Interviewer: What is the target, and where does the binder sit on it?

Designer: It is a DUF7734 domain-containing protein from the Terrabacteria group, possibly just one domain of it. The binder, a nanobody, covers a patch of strands and neighbouring loops. All structures and binding effects here are predictions, not measurements, and may be mistaken.

Interviewer: The target sequence is: MAITLSAGQRLEKYTQKCPQEVLLVTAEIDQELDEITIFKGFSSSLTRPTAFDPDVPILPESGKIIKIDRIKSPLNPENPDYIEQGLTWETIQPLLDSVGV

The starting nanobody is: QLQLVESGGGLVQPGGSLRLSCAASGFTVLRYYMAWVRQPHGKGLEYIATIFRFVDEQWYSDSVKGRFTISRDNAKNTLYLQMNSLKPEDTAMYYCARLRLRGGLLEIEYKGQGTQVTVSS

Structure prediction before any mutation:
């Protein structure tokens, strides 16, 4: 039976299909803001312990996505090359649809 | 306790090569964004190479691109910097660093004690 993919899963798949992009996601999780980096299918949190545990989602279903920034890899540590900033979950949908995620 | 220990520096002639090593303890190198940074005498720190967490993706500064290679050996929990075609301008203290991505920028969380590389005729 197919399960609807979560926002986090869709964003991870996007970065698998577009391995030249890093997504920086600002989300509200449990009433606190967090920054989540998604690249080549891997997510990591700024404020919470980095999980390599498949039972612990980095971007939980309960998280509210505030902003998504698209950054070109490889990351320049001092001067990120932004493709697009300030996307919302709604405004990124055409992009996700265009790559079939 | 977290520790980064650099080694492999020394005196080398222009055109020569060196391989730097960074033995990490207290954490798993694969799980973190890692870097080599350098500090020429009397100057600030310069990022020269980074390697992404979990994936084999690297960034190099223009000053070393094509000459230096960052790598990691997960079994030994060790980060490496292969330095070829060395120039006098590469003379600096070289540090291994663990990074954190915050607000689109990479920040140094921890830095080792450094290993000196001197390139002179």
């Amino acid at each position: 039976m197919a399960i609807t993919l979560s926002a986090g899963q869709r964003l991870e798949k996007y970065t698998q299909k577009c391995p030249q992009e890093v997504l920086l996601v600002t989300a509200e999780i449990d009433q606190e803001l967090d920054e989540i980096t998604i690249f080549k299918g891997f997510s990591s949190s700024l404020t919470r312990p980095t999980a390599f545990d498949p039972d612990v989602p980095i971007l939980p279903e309960s998280g509210k996505i505030i902003k998504i920034d698209r950054i070109k890899s490889p990351l320049n540590p001092e001067n990120p090359d932004y493709i697009e900033q300030g996307l919302t979950w709604e405004t990124i949908q055409p992009l996700l649809d265009s790559v079939g995620v | 306790q977290l520790q980064l220990v650099e080694s492999g520096g020394g005196l080398v002639q222009p055109g020569g090569s060196l391989r730097l090593s960074c033995a990490a303890s207290g954490f798993t190198v694969l799980r973190y964004y890692m870097a080599w940074v350098r500090q020429p005498h009397g100057k600030g720190l310069e990022y020269i190479a980074t390697i992404f967490r979990f994936v084999d993706e690297q960034w190099y500064s223009d000053s070393v691109k094509g000459r230096f290679t960052i790598s990691r050996d997960n079994a030994k929990n060790t980060l490496y910097l292969q330095m070829n075609s060395l120039k006098p301008e590469d003379t600096a203290m070289y540090y291994c660093a663990r990074l954190r991505l915050r607000g689109g920028l990479l920040e140094i969380e921890y830095k080792g004690q450094g290993t000196q590389v001197t390139v002179s005729s």

Numbering runs sequentially along each chain, with no antibody scheme. Each mutant is compared with the parent sequence, the best design up to that point. What does the binder replacement L101E do?

Designer: Leu101 rests against the target's Thr37 and Leu75. With glutamate, the modelled interface deteriorates, and no reliable pose emerges. Burying a charge beside nonpolar groups is probably costly.

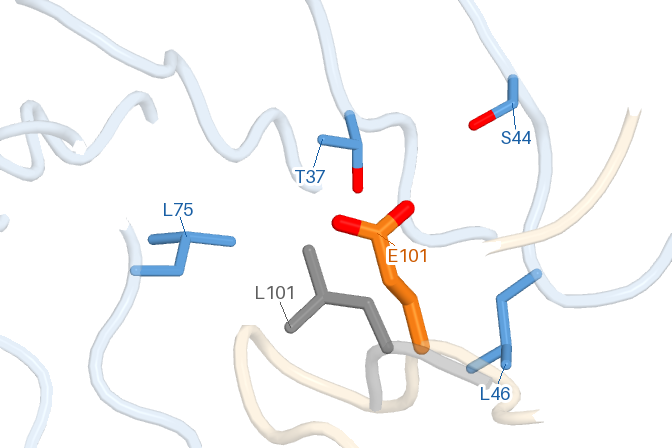
L101E near target Thr37, Ser44, Leu46 and Leu75, with the old side chain gray, the new one orange and target residues blue. These views use one predicted model apiece and draw its polar contacts as dashes; only those that persist from model to model count as bonds in the text.

Interviewer: And L101V, at the same contact?

Designer: The modelled interface deteriorates here too, leaving the binder's placement uncertain. Valine is nonpolar but shorter, so leucine's reach seems to matter as well as its greasiness.

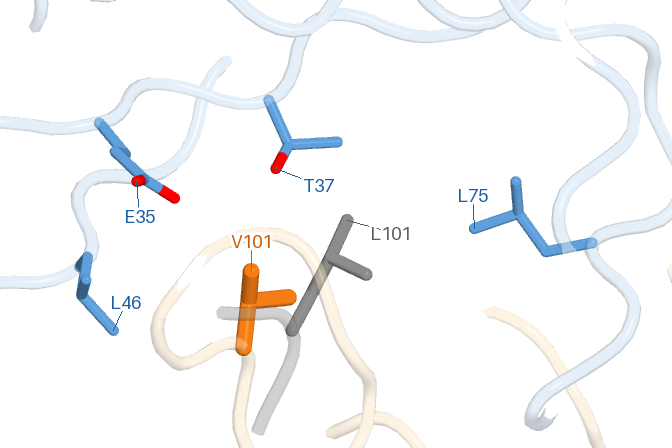
L101V with target Glu35, Thr37, Leu46 and Leu75.

Interviewer: What about L105N?

Designer: Leu105 lies against the target's Glu78 and Pro80. Asparagine makes the modelled interface deteriorate, with no dependable pose. A polar amide is probably a poor partner for the proline ring.

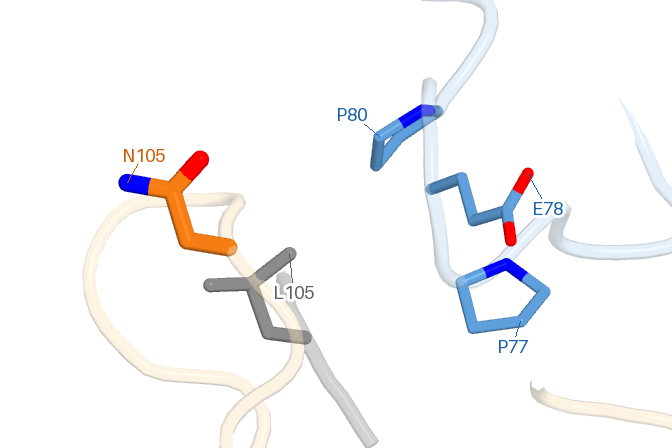
L105N beside target Pro77, Glu78 and Pro80.

Interviewer: How does V55K fare?

Designer: Val55 nestles among the target's Phe39, Lys40 and Phe42. The modelled interface deteriorates, and the mutant cannot be placed with confidence. Lysine may be too long here, and it brings a positive charge near that of target Lys40.

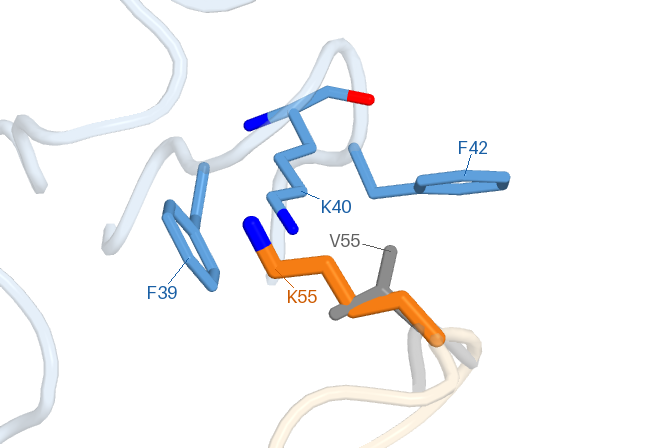
V55K among target Phe39, Lys40 and Phe42.

Interviewer: What happens with W59Y?

Designer: Trp59 spans the target loop from Pro74 through Pro77. With tyrosine the modelled interface deteriorates, and the pose is in doubt. One ring likely covers less of the loop than tryptophan's two.

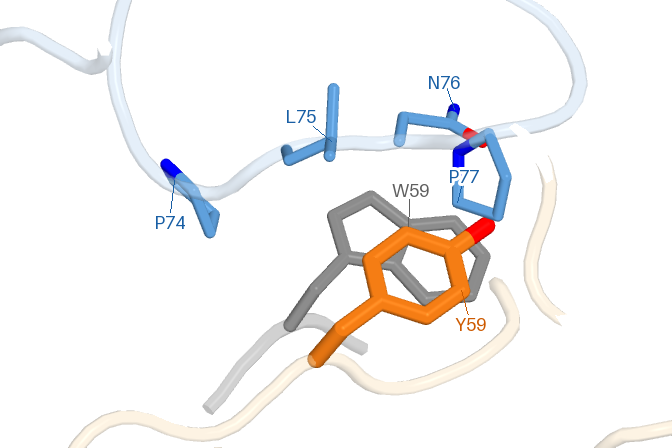
W59Y against target Pro74, Leu75, Asn76 and Pro77.

Interviewer: And W59V, against that same loop?

Designer: Again the modelled interface deteriorates, without a trustworthy pose. Together, these mutants suggest that being aromatic or nonpolar is not enough, and that the loop favors a broad, flat surface.

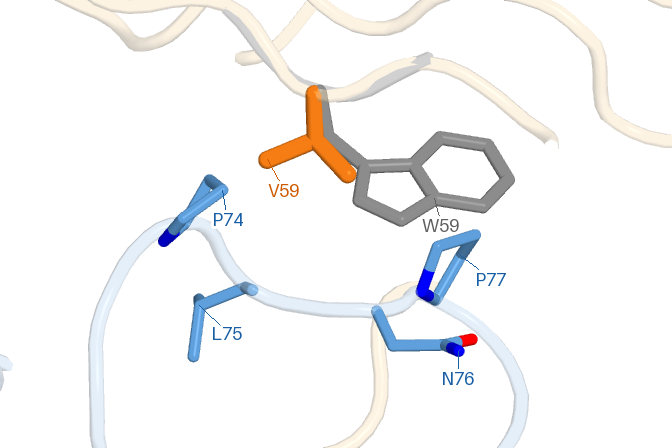
W59V against the target loop from Pro74 to Pro77.

Interviewer: R31E reverses a charge. What follows?

Designer: Arg31 only grazes the target's Thr50, Ala51 and Phe52. The modelled interface improves, so R31E enters the parent sequence. Glu31 has no lasting contact with the target, so contacts do not explain the gain.

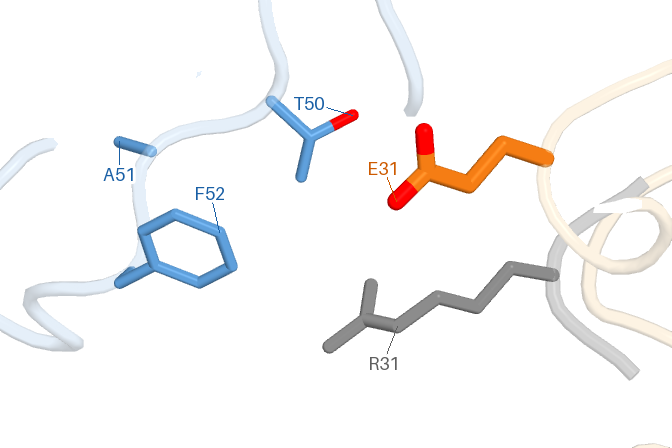
R31E near target Thr50, Ala51 and Phe52.

Interviewer: What does E57D do?

Designer: Glu57 leans on the target's Phe39 and forms a salt bridge with its Lys40. With aspartate the modelled interface improves, and this replacement is also carried forward. Both contacts persist. The shorter side chain may give up less freedom in forming the same charge pair.

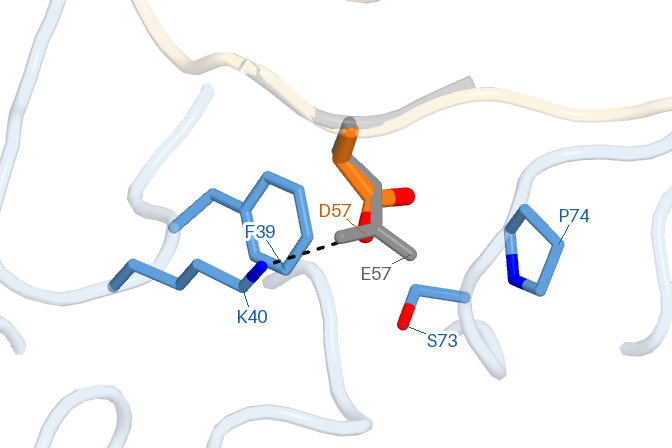
E57D with target Phe39, Lys40, Ser73 and Pro74.

Interviewer: And G104E?

Designer: The backbone of Gly104 hydrogen-bonds to the target's Tyr82. The modelled interface deteriorates sharply, and no convincing pose remains. Glycine may allow a backbone shape or a close approach that glutamate cannot.

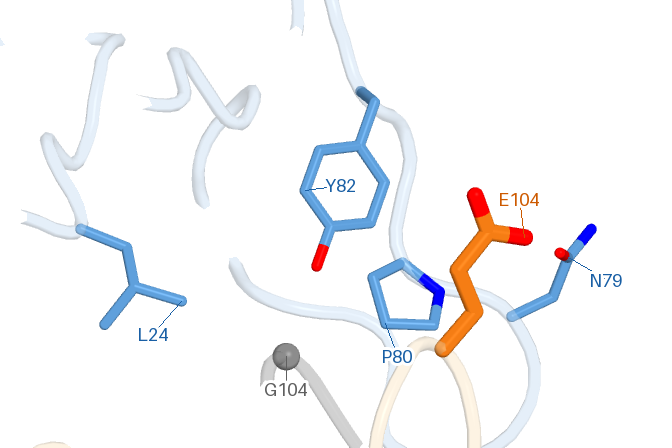
G104E near target Leu24, Asn79, Pro80 and Tyr82.

Interviewer: Y33F removes a hydroxyl. What is the result?

Designer: Tyr33 sits against the target's Leu75. The modelled interface improves greatly, and Y33F joins the parent sequence. Phe33 only brushes target Leu46 and Leu75, while the binder's Leu101 regains contact with Leu75. Perhaps losing the hydroxyl lets this nonpolar cluster settle, though the contacts hardly explain so large an effect.

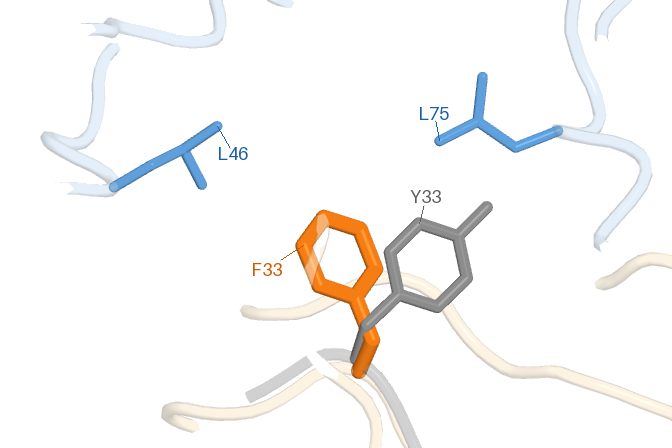
Y33F beside target Leu46 and Leu75.

Interviewer: What about F52W in the binder?

Designer: The binder's Phe52 meets the target's Val22, Phe39 and Leu75. With the larger ring, the modelled interface deteriorates. Tryptophan keeps those partners and adds target Thr37, and binder Leu106 gains contacts with target Leu75 and Pro77, but binder Arg53 loses target Leu46. The bulk may shift the surrounding fit.

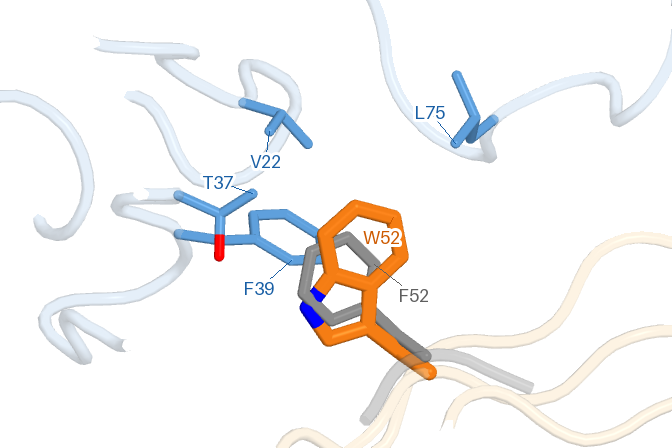
F52W among target Val22, Thr37, Phe39 and Leu75.

Interviewer: How does Q58M compare?

Designer: Gln58 scarcely reaches the target's Pro74. The modelled interface is essentially unchanged, so glutamine stays. Methionine is just as peripheral, although binder Asp57 now touches that proline. This position seems to contribute little.

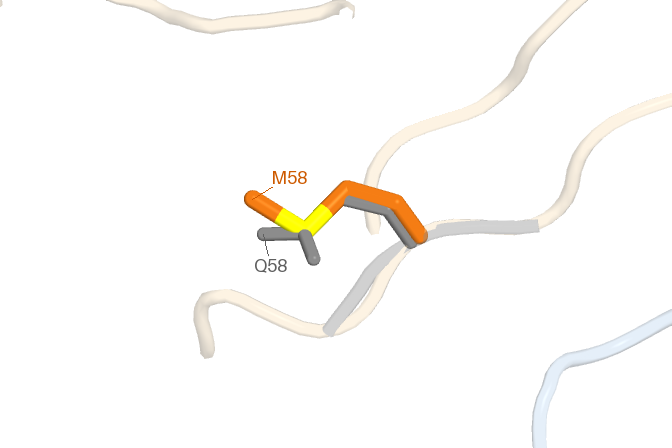
Q58M, with no target residue close enough to be drawn.

Interviewer: And F54G?

Designer: Phe54 lies on the target's Phe42 and Ser44. The modelled interface deteriorates severely. Glycine merely skims target Phe42 and Phe52, binder Arg53 loses target Ser45 and Leu46, and binder Leu101 also leaves Leu46. New contacts, from binder Glu31 to target Phe52 and binder Gly103 to target Tyr82, do not compensate. The ring probably anchors this side of the interface.

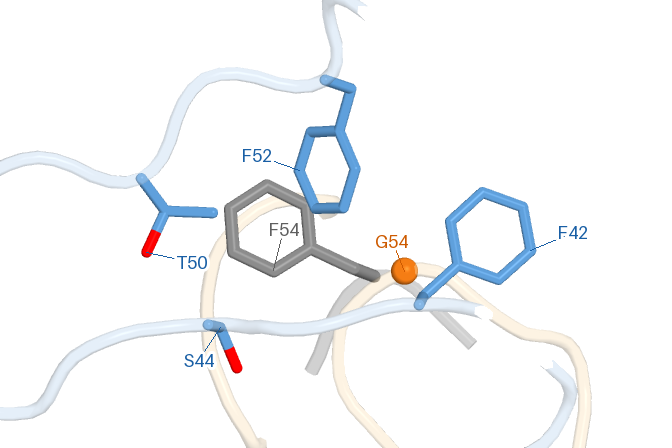
F54G near target Phe42, Ser44, Thr50 and Phe52.

Interviewer: What does L106V do?

Designer: Leu106 rests on the target's Pro77. Shortening it makes the modelled interface deteriorate. Valine keeps that contact, and binder Gly104 hydrogen-bonds to target Tyr82. However, binder Phe52 and Leu101 both lose target Leu75, and the former also loses target Val22. Leucine may help keep these neighbours seated.

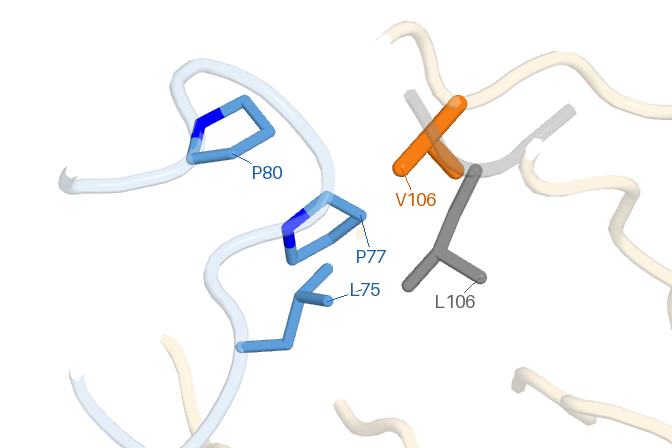
L106V with target Leu75, Pro77 and Pro80.

Interviewer: What happens with D57M?

Designer: Asp57 touches the target's Phe39 and pairs with its Lys40. The modelled interface deteriorates steeply, and the binder has no assured position. Methionine cannot form the salt bridge, which is the likely cause.

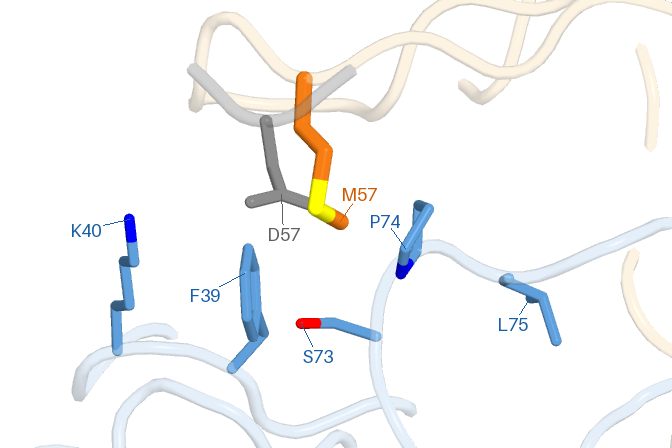
D57M near target Phe39, Lys40, Ser73, Pro74 and Leu75.

Interviewer: And L105I?

Designer: In this parent sequence, Leu105 contacts the target's Pro80. The modelled interface holds about level, and leucine is retained. Isoleucine touches the proline only lightly, suggesting that nonpolar character matters more here than exact shape.

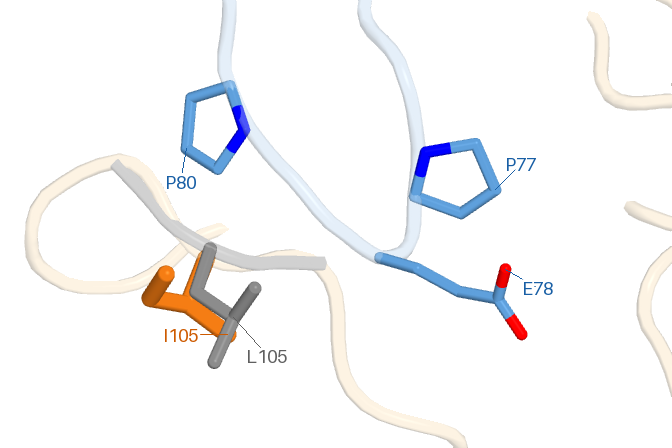
L105I beside target Pro77, Glu78 and Pro80.

Interviewer: How does L106S affect the leucine's contact with target Pro77?

Designer: The modelled interface deteriorates by a wide margin. Serine still touches the proline and hydrogen-bonds to its backbone through both side chain and backbone. Yet binder Phe52 loses target Val22 and binder Arg53 loses target Leu46, while binder Asp57 gains target Pro74. The hydrogen bonds apparently cannot replace nonpolar bulk.

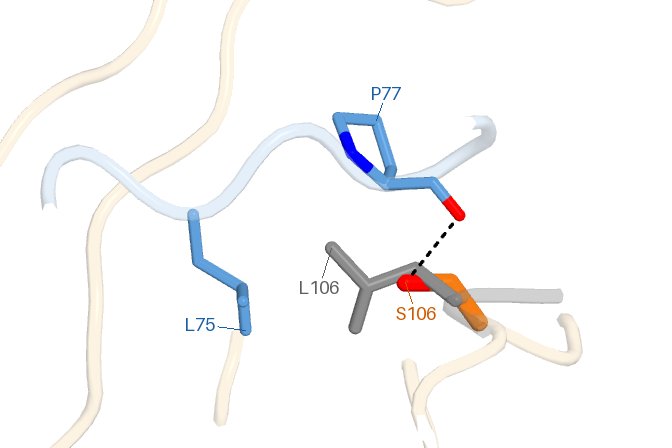
L106S with target Leu75 and Pro77.

Interviewer: And L106Y, facing the same proline?

Designer: The modelled interface deteriorates. Tyrosine reaches target Leu75 as well as Pro77, and the backbone of binder Gly103 bonds to target Tyr82, so the contacts do not explain the decline. Taken with valine and serine, it suggests a preference for leucine's size and shape.

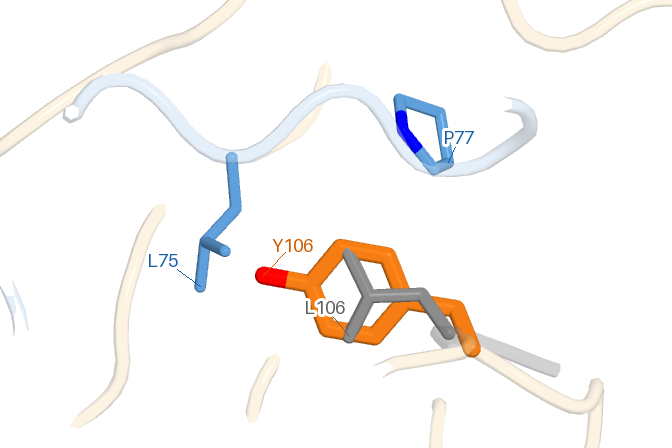
L106Y with target Leu75 and Pro77.

Interviewer: Which design ranks highest overall?

Designer: The one carrying R31E, Y33F and E57D. Its modelled interface improves greatly over the start and is predicted with confidence. Its sequence is: QLQLVESGGGLVQPGGSLRLSCAASGFTVLEYFMAWVRQPHGKGLEYIATIFRFVDDQWYSDSVKGRFTISRDNAKNTLYLQMNSLKPEDTAMYYCARLRLRGGLLEIEYKGQGTQVTVSS

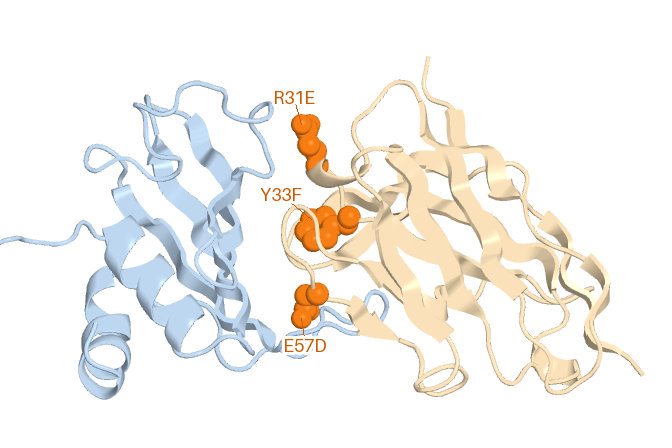
The whole final complex, with the target pale blue, the binder pale orange and side chains that differ from the start as orange spheres.

Interviewer: So what does this target want from a binder?

Designer: The predictions favor a closely fitted, largely nonpolar face. Binder Phe52 covers target Val22, Phe39 and Leu75, while binder Phe54 and Val55 gather around target Phe42. Binder Trp59 spreads over the target's Pro74 to Pro77 loop, with binder Tyr47 and Thr50 alongside, though those two are untested. Leucine is preferred at binder positions 101 and 106, and leucine or isoleucine serves at 105.

They also favor a short acid at binder position 57, facing target Lys40, along with phenylalanine over tyrosine at 33, glutamate over arginine at 31, and glycine at 104. They disfavor the charges tried at 55, 101 and 104, small polar residues at 105 and 106, shrinking the aromatics at 54 and 59, losing the acid at 57, and extra bulk at 52 or 106, even when it adds contacts.